Substitutions in a minibinder against a MobA-like NTP transferase domain-containing protein

The starting design was a 65-residue minibinder with three helices, the first two of which lay against a mostly helical patch of its target, a MobA-like NTP transferase domain-containing protein from Bacillaceae. All structures were computed models of the complex, and all binding outcomes were predictions rather than measurements.

Target sequence: MKGGIIAILLAAGKSSRMGINKLALPLGEATIGASALQKALNSNLDHILVVHRESDSLKWMGNEFFQPNVKNQWTAVICEEADLGQAHSLSCGLRFAIKMKPKGVMVLLADQPYLAEAIINDLISQYESQLPSDHPISFIASRLQEIPRPPILFSPKTFPEILKLKGDEGARQLFRNQSVLDGIFVDYENSQDFFDIDTKDDYQRVKGEVKS

Starting binder sequence: MSEFDKKDYESVYDGLEEVYEMYYKKTGEDADWELFYVIMMKARDDKKLRKKLKKLIKKIKELLQ

Structure prediction before any mutation:
């Protein structure tokens, strides 16, 4: 792969509140993690970096992702520092992505299984359309109810800012210093697209909605 | 104290990126892009480093011509 928009799919988060790897929990005919990965693979992203803990065997993915025509679209990136916080998982993915000389990097969460492909593609389209300009933007971030959240697409000029994040800081922490980064927010309305599954109650609610 | 100067940062970024591209043109090999970003991470908050980098970039471009 030479250049392109590379996704960092954060799959190394803590699941200790649920006592199990939440990405492996059933969701429809797949798992939470597989649903999120499939959405990214179906998008206009050029490659997906699945950032995971060394202890995660990735059994939540299933065999279909290992078929030759799919396997070449993603790469597993082991993050040994994942226990130090989300900033370190993001940094692990970014260091791998840098070797691919990306035009931009999109941060995705593996616990957002309902994220619409259309949102990913919309951000990519807007980012790419402005790349030839004299003053390219630093980022394009999705925003729901005035709160920025993944997916967030970053230009290479922002990678040093990402590398300075610490502990449990995520990509949205960069927006506390918005005067430092010159980008745009794209407002979306459907909160279900951005629902992240964090607790057992979150999961039970999602199972109930699928049934009804 | 060391206030972030976006224009100055981007000038250094673009200059160093050009050096890396010139190196690739001359050698057919990429320089260390991880090092590129470590340098830029340190340069972001360090005006003295940015001044030194601008001088170094100019010299390297002359050598790579």
């Amino acid at each position: 792969m030479k250049g392109g928009i590379i996704a960092i799919l954060l799959a190394a988060g803590k699941s200790s509140r649920m006592g199990i790897n939440k990405l492996a929990l059933p969701l429809g005919e797949a798992t939470i993690g597989a649903s999120a990965l499939q959405k990214a693979l179906n998008s206009n992203l050029d490659h997906i970096l699945v950032v995971h803990r060394e202890s995660d065997s990735l059994k939540w993915m299933g065999n279909e992702f290992f078929q030759p025509n799919v396997k070449n679209q993603w790469t597993a990136v082991i993050c040994e520092e994942a226990d130090l916080g989300q900033a370190h998982s993001l940094s692990c993915g970014l260091r791998f992505a840098i070797k691919m000389k990306p035009k931009g990097v999109m941060v995705l969460l593996a616990d957002q299984p309902y994220l619409a492909e259309a949102i990913i593609n919309d951000l990519i389209s807007q980012y790419e359309s402005q790349l030839p300009s004299d003053h390219p933007i630093s980022f394009i971030a999705s925003r729901l109810q005035e709160i920025p959240r993944p997916p967030i697409l970053f230009s290479p000029k922002t990678f040093p800012e990402i590398l300075k994040l610490k502990g449990d800081e995520g990509a949205r922490q960069l927006f506390r210093n918005q005067s430092v980064l010159d980008g745009i927010f794209v407002d979306y309305e459907n909160s279900q697209d951005f629902f992240d599954i964090d607790t057992k109650d979150d999961y039970q609610r999602v199972k109930g909605e699928v049934k009804s | 104290m060391s206030e972030f100067d976006k224009k100055d940062y981007e000038s250094v970024y673009d200059g160093l990126e050009e050096v890396y591209e010139m190196y690739y043109k001359k050698t057919g090999e990429d320089a260390d892009w991880e090092l590129f970003y470590v340098i830029m991470m340190k340069a972001r908050d360090d005006k003295k480093l940015r001044k030194k980098l601008k001088k170094l970039i100019k010299k390297i471009k002359e050598l790579l011509q």

On binder helix 2, Tyr37 rested against target Ile98, Pro156, Phe159 and Pro160. Binder Met40 also touched target Pro160, and binder Met41 spanned Pro160, Leu163 and Lys164. Salt bridges surrounded this nonpolar center, joining binder Asp14, Asp30, Arg44 and Asp45 to target Lys157, Lys101, Glu161 and Lys164, respectively. Binder Phe4, Tyr13 and Trp33 lay against target Val180, Lys157 and Lys101, in that order.

Each candidate was made from, and compared with, the best design up to that point, called the reference. All substitutions were in the binder.

1. What p.Asp14His and p.Asp30Ala together produced was far weaker predicted binding. In the reference, Asp14 on helix 1 had paired with target Lys157, and the loop residue Asp30 with target Lys101. The candidate could not be placed on the target with confidence. Removing two negative charges opposite lysines probably cost electrostatic attraction, although the share of each substitution was unresolved.

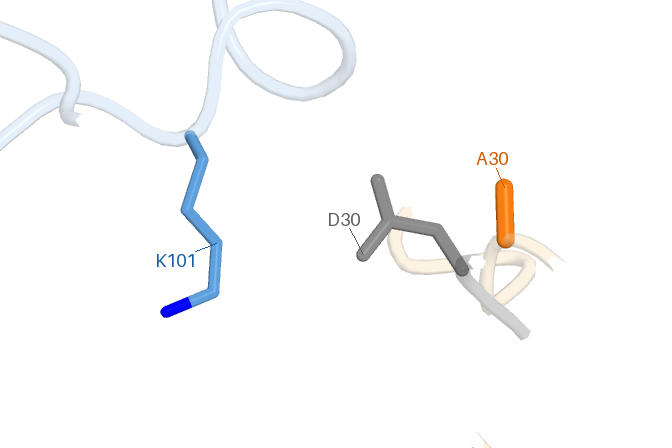
Close-up of p.Asp30Ala with target Lys101, showing the old side chain in gray, the new one in orange and the target residue in blue. Only one of the repeated predictions is pictured each time, with dashes for its possible hydrogen bonds; only those that persist from model to model count as bonds in the text.

2. In terms of predicted binding, p.Met41Phe with p.Lys48Glu made the binder far inferior to the reference. Met41 had lain across target Pro160, Leu163 and Lys164, whereas Lys48 on helix 3 had made no lasting target contact. No reliable binding arrangement emerged. A rigid aromatic ring may have been too bulky for the space that flexible methionine occupied, but an effect of the charge reversal could not be excluded.

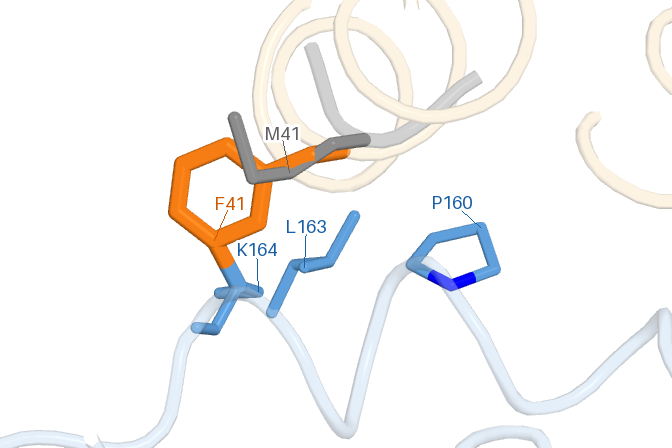
Close-up of p.Met41Phe with target Pro160, Leu163 and Lys164.

3. When p.Met40Ala was assessed, the binder was predicted to underperform the reference by a wide margin. Met40 on helix 2 had covered target Pro160, and without it the binder's position became uncertain. A proline ring offers a nonpolar surface, which the single methyl group of alanine was presumably too short to cover.

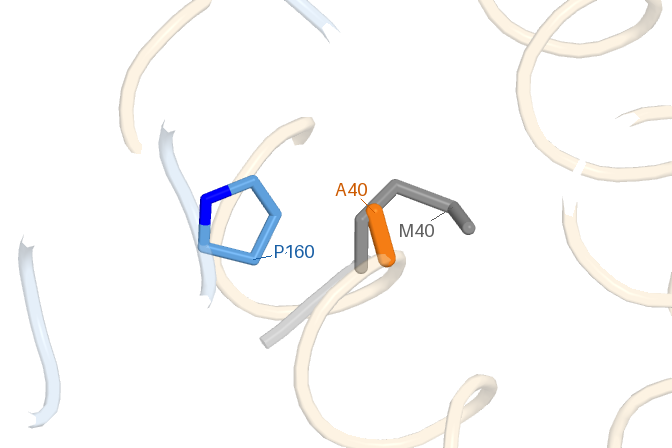
Close-up of p.Met40Ala with target Pro160.

4. By the model's reckoning, the p.Arg44Pro candidate was a weaker binder than the reference. Arg44 had formed a salt bridge with target Glu161 while lying against the like-charged target Lys164. The candidate gave no dependable complex. Proline lacks the backbone amide hydrogen used in helical hydrogen bonding, so besides removing the arginine side chain it may have distorted helix 2.

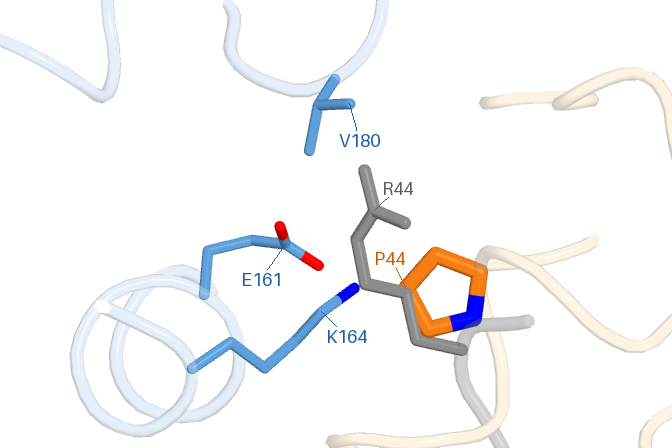
Close-up of p.Arg44Pro with target Glu161, Lys164 and Val180.

5. Predicted binding strength for the p.Tyr24Glu candidate was higher than for the reference. Tyr24 on helix 1 had not engaged the target consistently, whereas Glu24 formed a salt bridge with target Lys101. The gain probably came from offering a further carboxylate to this lysine, which was already a partner of binder Asp30. The candidate became the reference, carrying Glu24 forward.

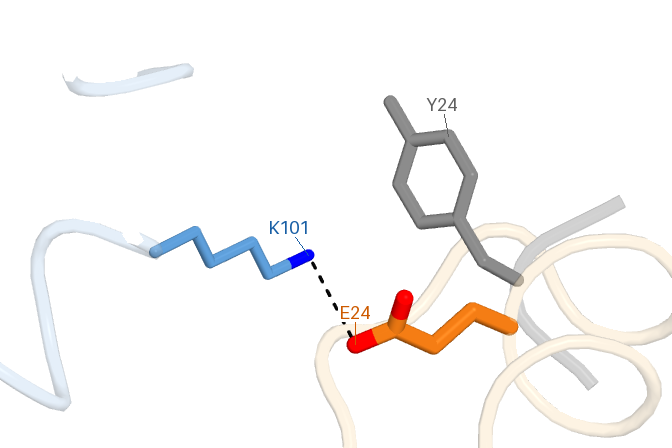
Close-up of p.Tyr24Glu with target Lys101.

6. What p.Tyr13Phe and p.Arg44Glu produced in the model was weaker binding. In the reference, Tyr13 on helix 1 had hydrogen-bonded to the backbone of target Pro156. Phe13, lacking the hydroxyl, lost that bond, although it still touched target Lys157 and also reached Pro160. Glu44 gained a salt bridge with target Lys164 but placed a negative charge near target Glu161, the former partner of Arg44. The lost hydrogen bond, the new repulsion or both could have caused the decline.

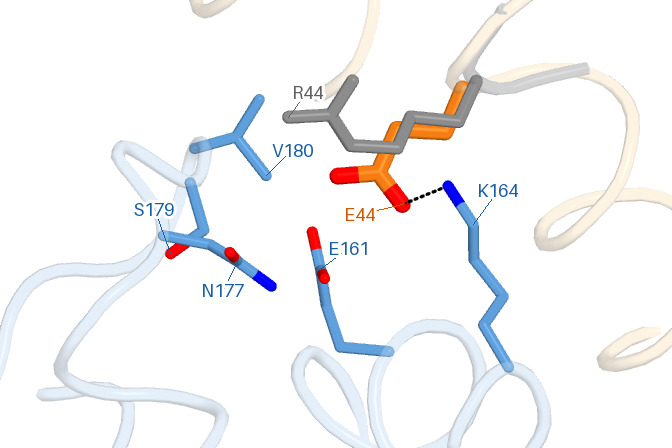
Close-up of p.Arg44Glu with target residues including Glu161 and Lys164.

7. For binding the target, p.Tyr37Trp with p.Met40Gln was expected to make the binder far inferior to the reference. Tyr37 had fitted against target Ile98, Pro156, Phe159 and Pro160, with binder Met40 sharing Pro160. The candidate had no well-defined placement. The larger indole may have fitted poorly, and glutamine brought a polar amide to a nonpolar contact, but the two effects could not be separated.

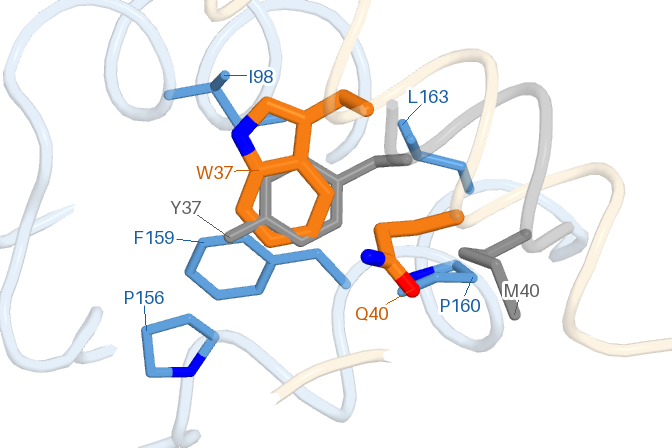
Close-up of p.Tyr37Trp and p.Met40Gln with target Ile98, Pro156, Phe159, Pro160 and Leu163.

8. Assessed together, p.Met41Gly and p.Glu62Lys gave a binder predicted to outperform the reference. The contacts of Met41 with target Pro160, Leu163 and Lys164 gave way to a hydrogen bond from the Gly41 backbone to Lys164, and binder Arg44 ceased to lean on that lysine. Position 62 on helix 3 had no persistent target contact before or after. Glycine usually destabilizes a helix, but here removing the side chain may have let the lysine reach the backbone. Neither substitution was tested alone, and both were carried into the new reference.

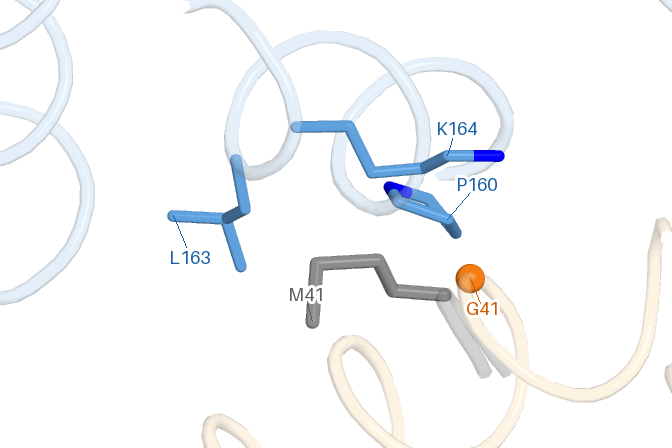
Close-up of p.Met41Gly with target Pro160, Leu163 and Lys164.

9. The model rated the p.Tyr37Arg candidate a far weaker binder than the reference. Tyr37 had occupied the nonpolar surface formed by target Ile98, Pro156, Phe159 and Pro160, and with arginine no trustworthy placement was found. A flexible, charged side chain was probably a poor substitute for an aromatic ring there, since burying a charge without a partner is costly.

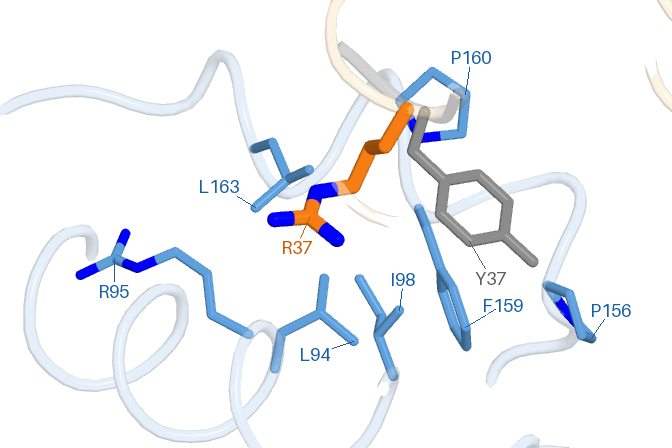
Close-up of p.Tyr37Arg, laid onto the earlier design's pose, with target residues including Ile98, Pro156, Phe159 and Pro160.

10. Computed binding strength for the p.Glu10Trp candidate exceeded that of the reference. Glu10 on helix 1 had lacked a regular partner on the target, whereas Trp10 lay against target Lys157 and Val180. The broad indole plausibly buried both the valine and the aliphatic part of the lysine, outweighing the loss of a contact that binder Arg44 had made with Val180 in the reference. Trp10 was retained in the new reference.

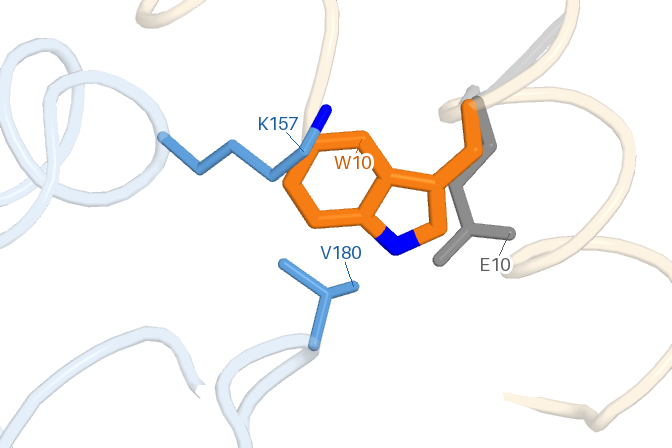
Close-up of p.Glu10Trp with target Lys157 and Val180.

11. What p.Trp10Leu produced was weaker predicted binding. Leu10 kept the contact with target Lys157 but no longer reached Val180. A new salt bridge between binder Lys6 and target Asp182 evidently did not compensate. This suggested that nonpolar character alone was insufficient at position 10, and that the side chain had to be broad enough to span both target residues.

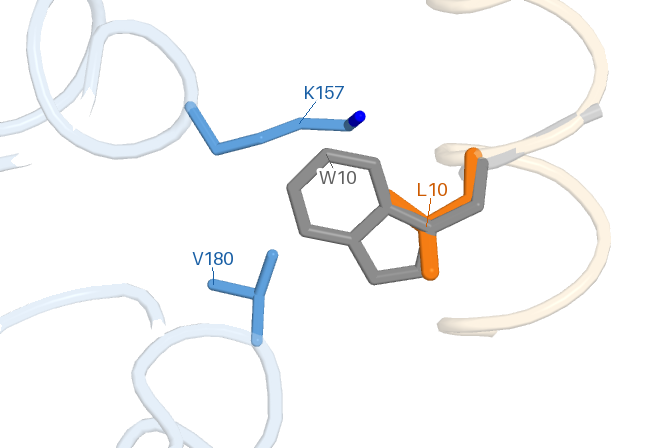
Close-up of p.Trp10Leu with target Lys157 and Val180.

12. In terms of modeled binding, p.Glu24Tyr with p.Glu34Asp left the binder far inferior to the reference. Restoring Tyr24 removed its position's salt bridge with target Lys101, although binder Asp30 gained packing against that lysine. On helix 2, Glu34 had both paired with target Arg95 and rested along it, while the shorter Asp34 kept only the charge pair. The reversion undid the gain of candidate 5 and probably contributed, and the reduced contact with Arg95 may have added to the loss.

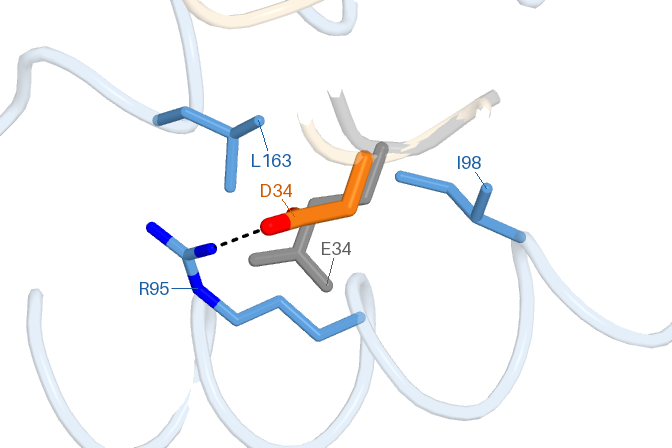
Close-up of p.Glu34Asp with target Arg95, Ile98 and Leu163.

13. On assessment of p.Lys6Tyr with p.Glu34Asp, the binder was predicted to fall far short of the reference. Lys6 on helix 1 had lain against the target loop residues Ser179 and Val180, and Glu34 against target Arg95. The modeled complex was too uncertain to reveal new contacts. The recurrence of Asp34 in a large loss cast suspicion on the shorter acid, but a poor fit of tyrosine against the loop was also possible.

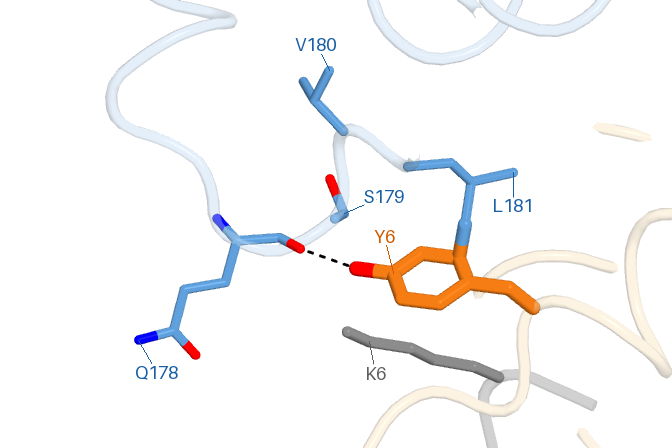
Close-up of p.Lys6Tyr with target Gln178, Ser179, Val180 and Leu181.

14. By the model's reckoning, the p.Arg44Phe candidate was about as good a binder as the reference. Phe44 gave up the salt bridge with target Glu161 but stayed against that residue and also touched target Val180. The added nonpolar contact may have offset the lost charge pair, which was therefore apparently dispensable. The reference kept Arg44.

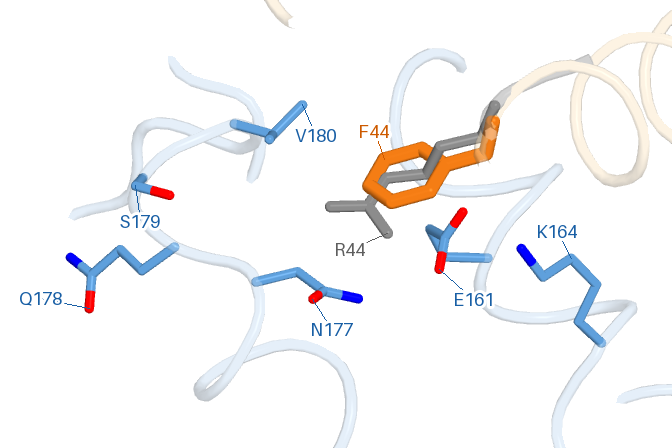
Close-up of p.Arg44Phe with target residues including Glu161, Lys164 and Val180.

15. Predicted binding strength for the p.Glu34Met candidate was roughly level with the reference. Met34 could not form a salt bridge with target Arg95, but it still lay along the arginine and extended to target Leu163. Reach and packing thus seemed able to stand in for charge at this position. The substitution was not carried forward.

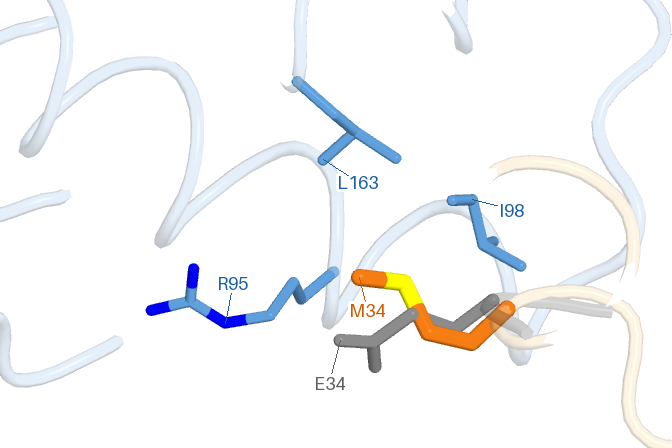
Close-up of p.Glu34Met with target Arg95, Ile98 and Leu163.

16. What p.Glu34Phe produced was essentially unaltered predicted binding. Like methionine, Phe34 touched target Arg95 and Leu163 without a salt bridge, and elsewhere binder Arg44 gained a hydrogen bond to target Ser179. The site apparently had room for a ring, with gains and losses roughly cancelling. Glu34 remained in the reference.

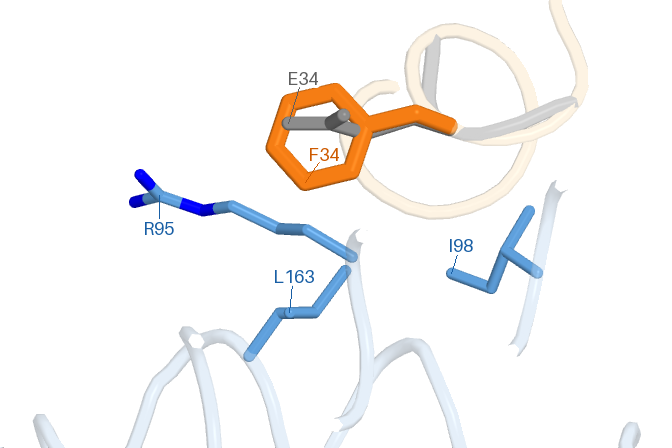
Close-up of p.Glu34Phe with target Arg95, Ile98 and Leu163.

17. In terms of predicted binding, p.Met40Ile put the binder about on par with the reference. Ile40 preserved the contact with target Pro160, although binder Lys6 lost touch with target Val180. Set beside the alanine and glutamine candidates, this suggested that position 40 needed a sizable nonpolar side chain rather than methionine specifically. The reference was unchanged.

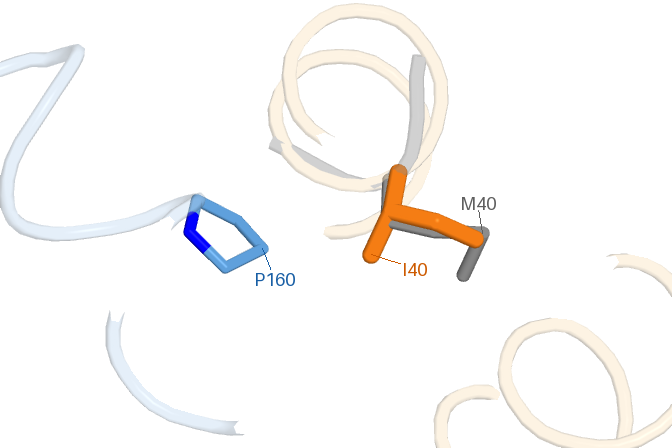
Close-up of p.Met40Ile with target Pro160.

The best design overall was candidate 10, which carried p.Glu10Trp, p.Tyr24Glu, p.Met41Gly and p.Glu62Lys. It was predicted to bind far better than the starting design, and its interface was modeled with confidence.

Final binder sequence: MSEFDKKDYWSVYDGLEEVYEMYEKKTGEDADWELFYVIMGKARDDKKLRKKLKKLIKKIKKLLQ

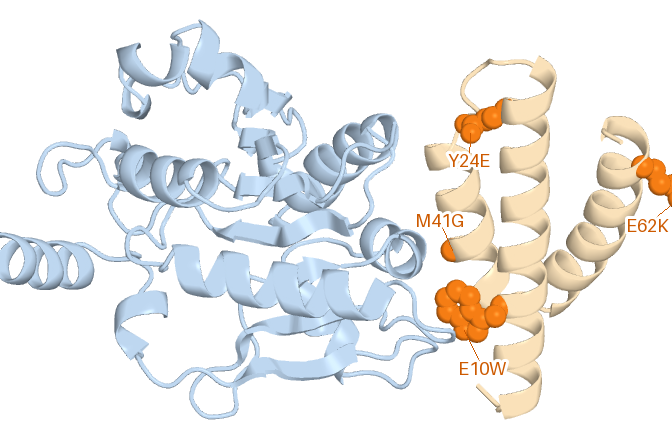
The whole final complex, with the target in pale blue, the binder in pale orange and the side chains that differ from the start as orange spheres.

Taken together, the predictions favored a nonpolar center on binder helix 2, with Tyr37 against target Ile98, Pro156, Phe159 and Pro160, and methionine or isoleucine at position 40 over Pro160. Beside these they favored Gly41, whose backbone bonded to target Lys164, although it was tested only alongside binder Lys62. On helix 1 they favored a broad aromatic side chain, Trp10, spanning target Lys157 and Val180. Around the center, the preferred design met the target's lysines with acids: Asp14 for Lys157, Glu24 and Asp30 for Lys101, and Asp45 for Lys164. Binder positions 34 and 44 were more permissive, accepting glutamate, methionine or phenylalanine at the former and arginine or phenylalanine at the latter.

The predictions disfavored arginine at binder position 37, alanine at 40, proline at 44 and a reduction to leucine at 10. With less certainty, because the substitutions came in pairs, they also disfavored removing the acids at 14 and 30 or the hydroxyl of Tyr13, and introducing tyrosine at 6, aspartate at 34, tryptophan at 37, glutamine at 40, phenylalanine at 41 or glutamate at 44.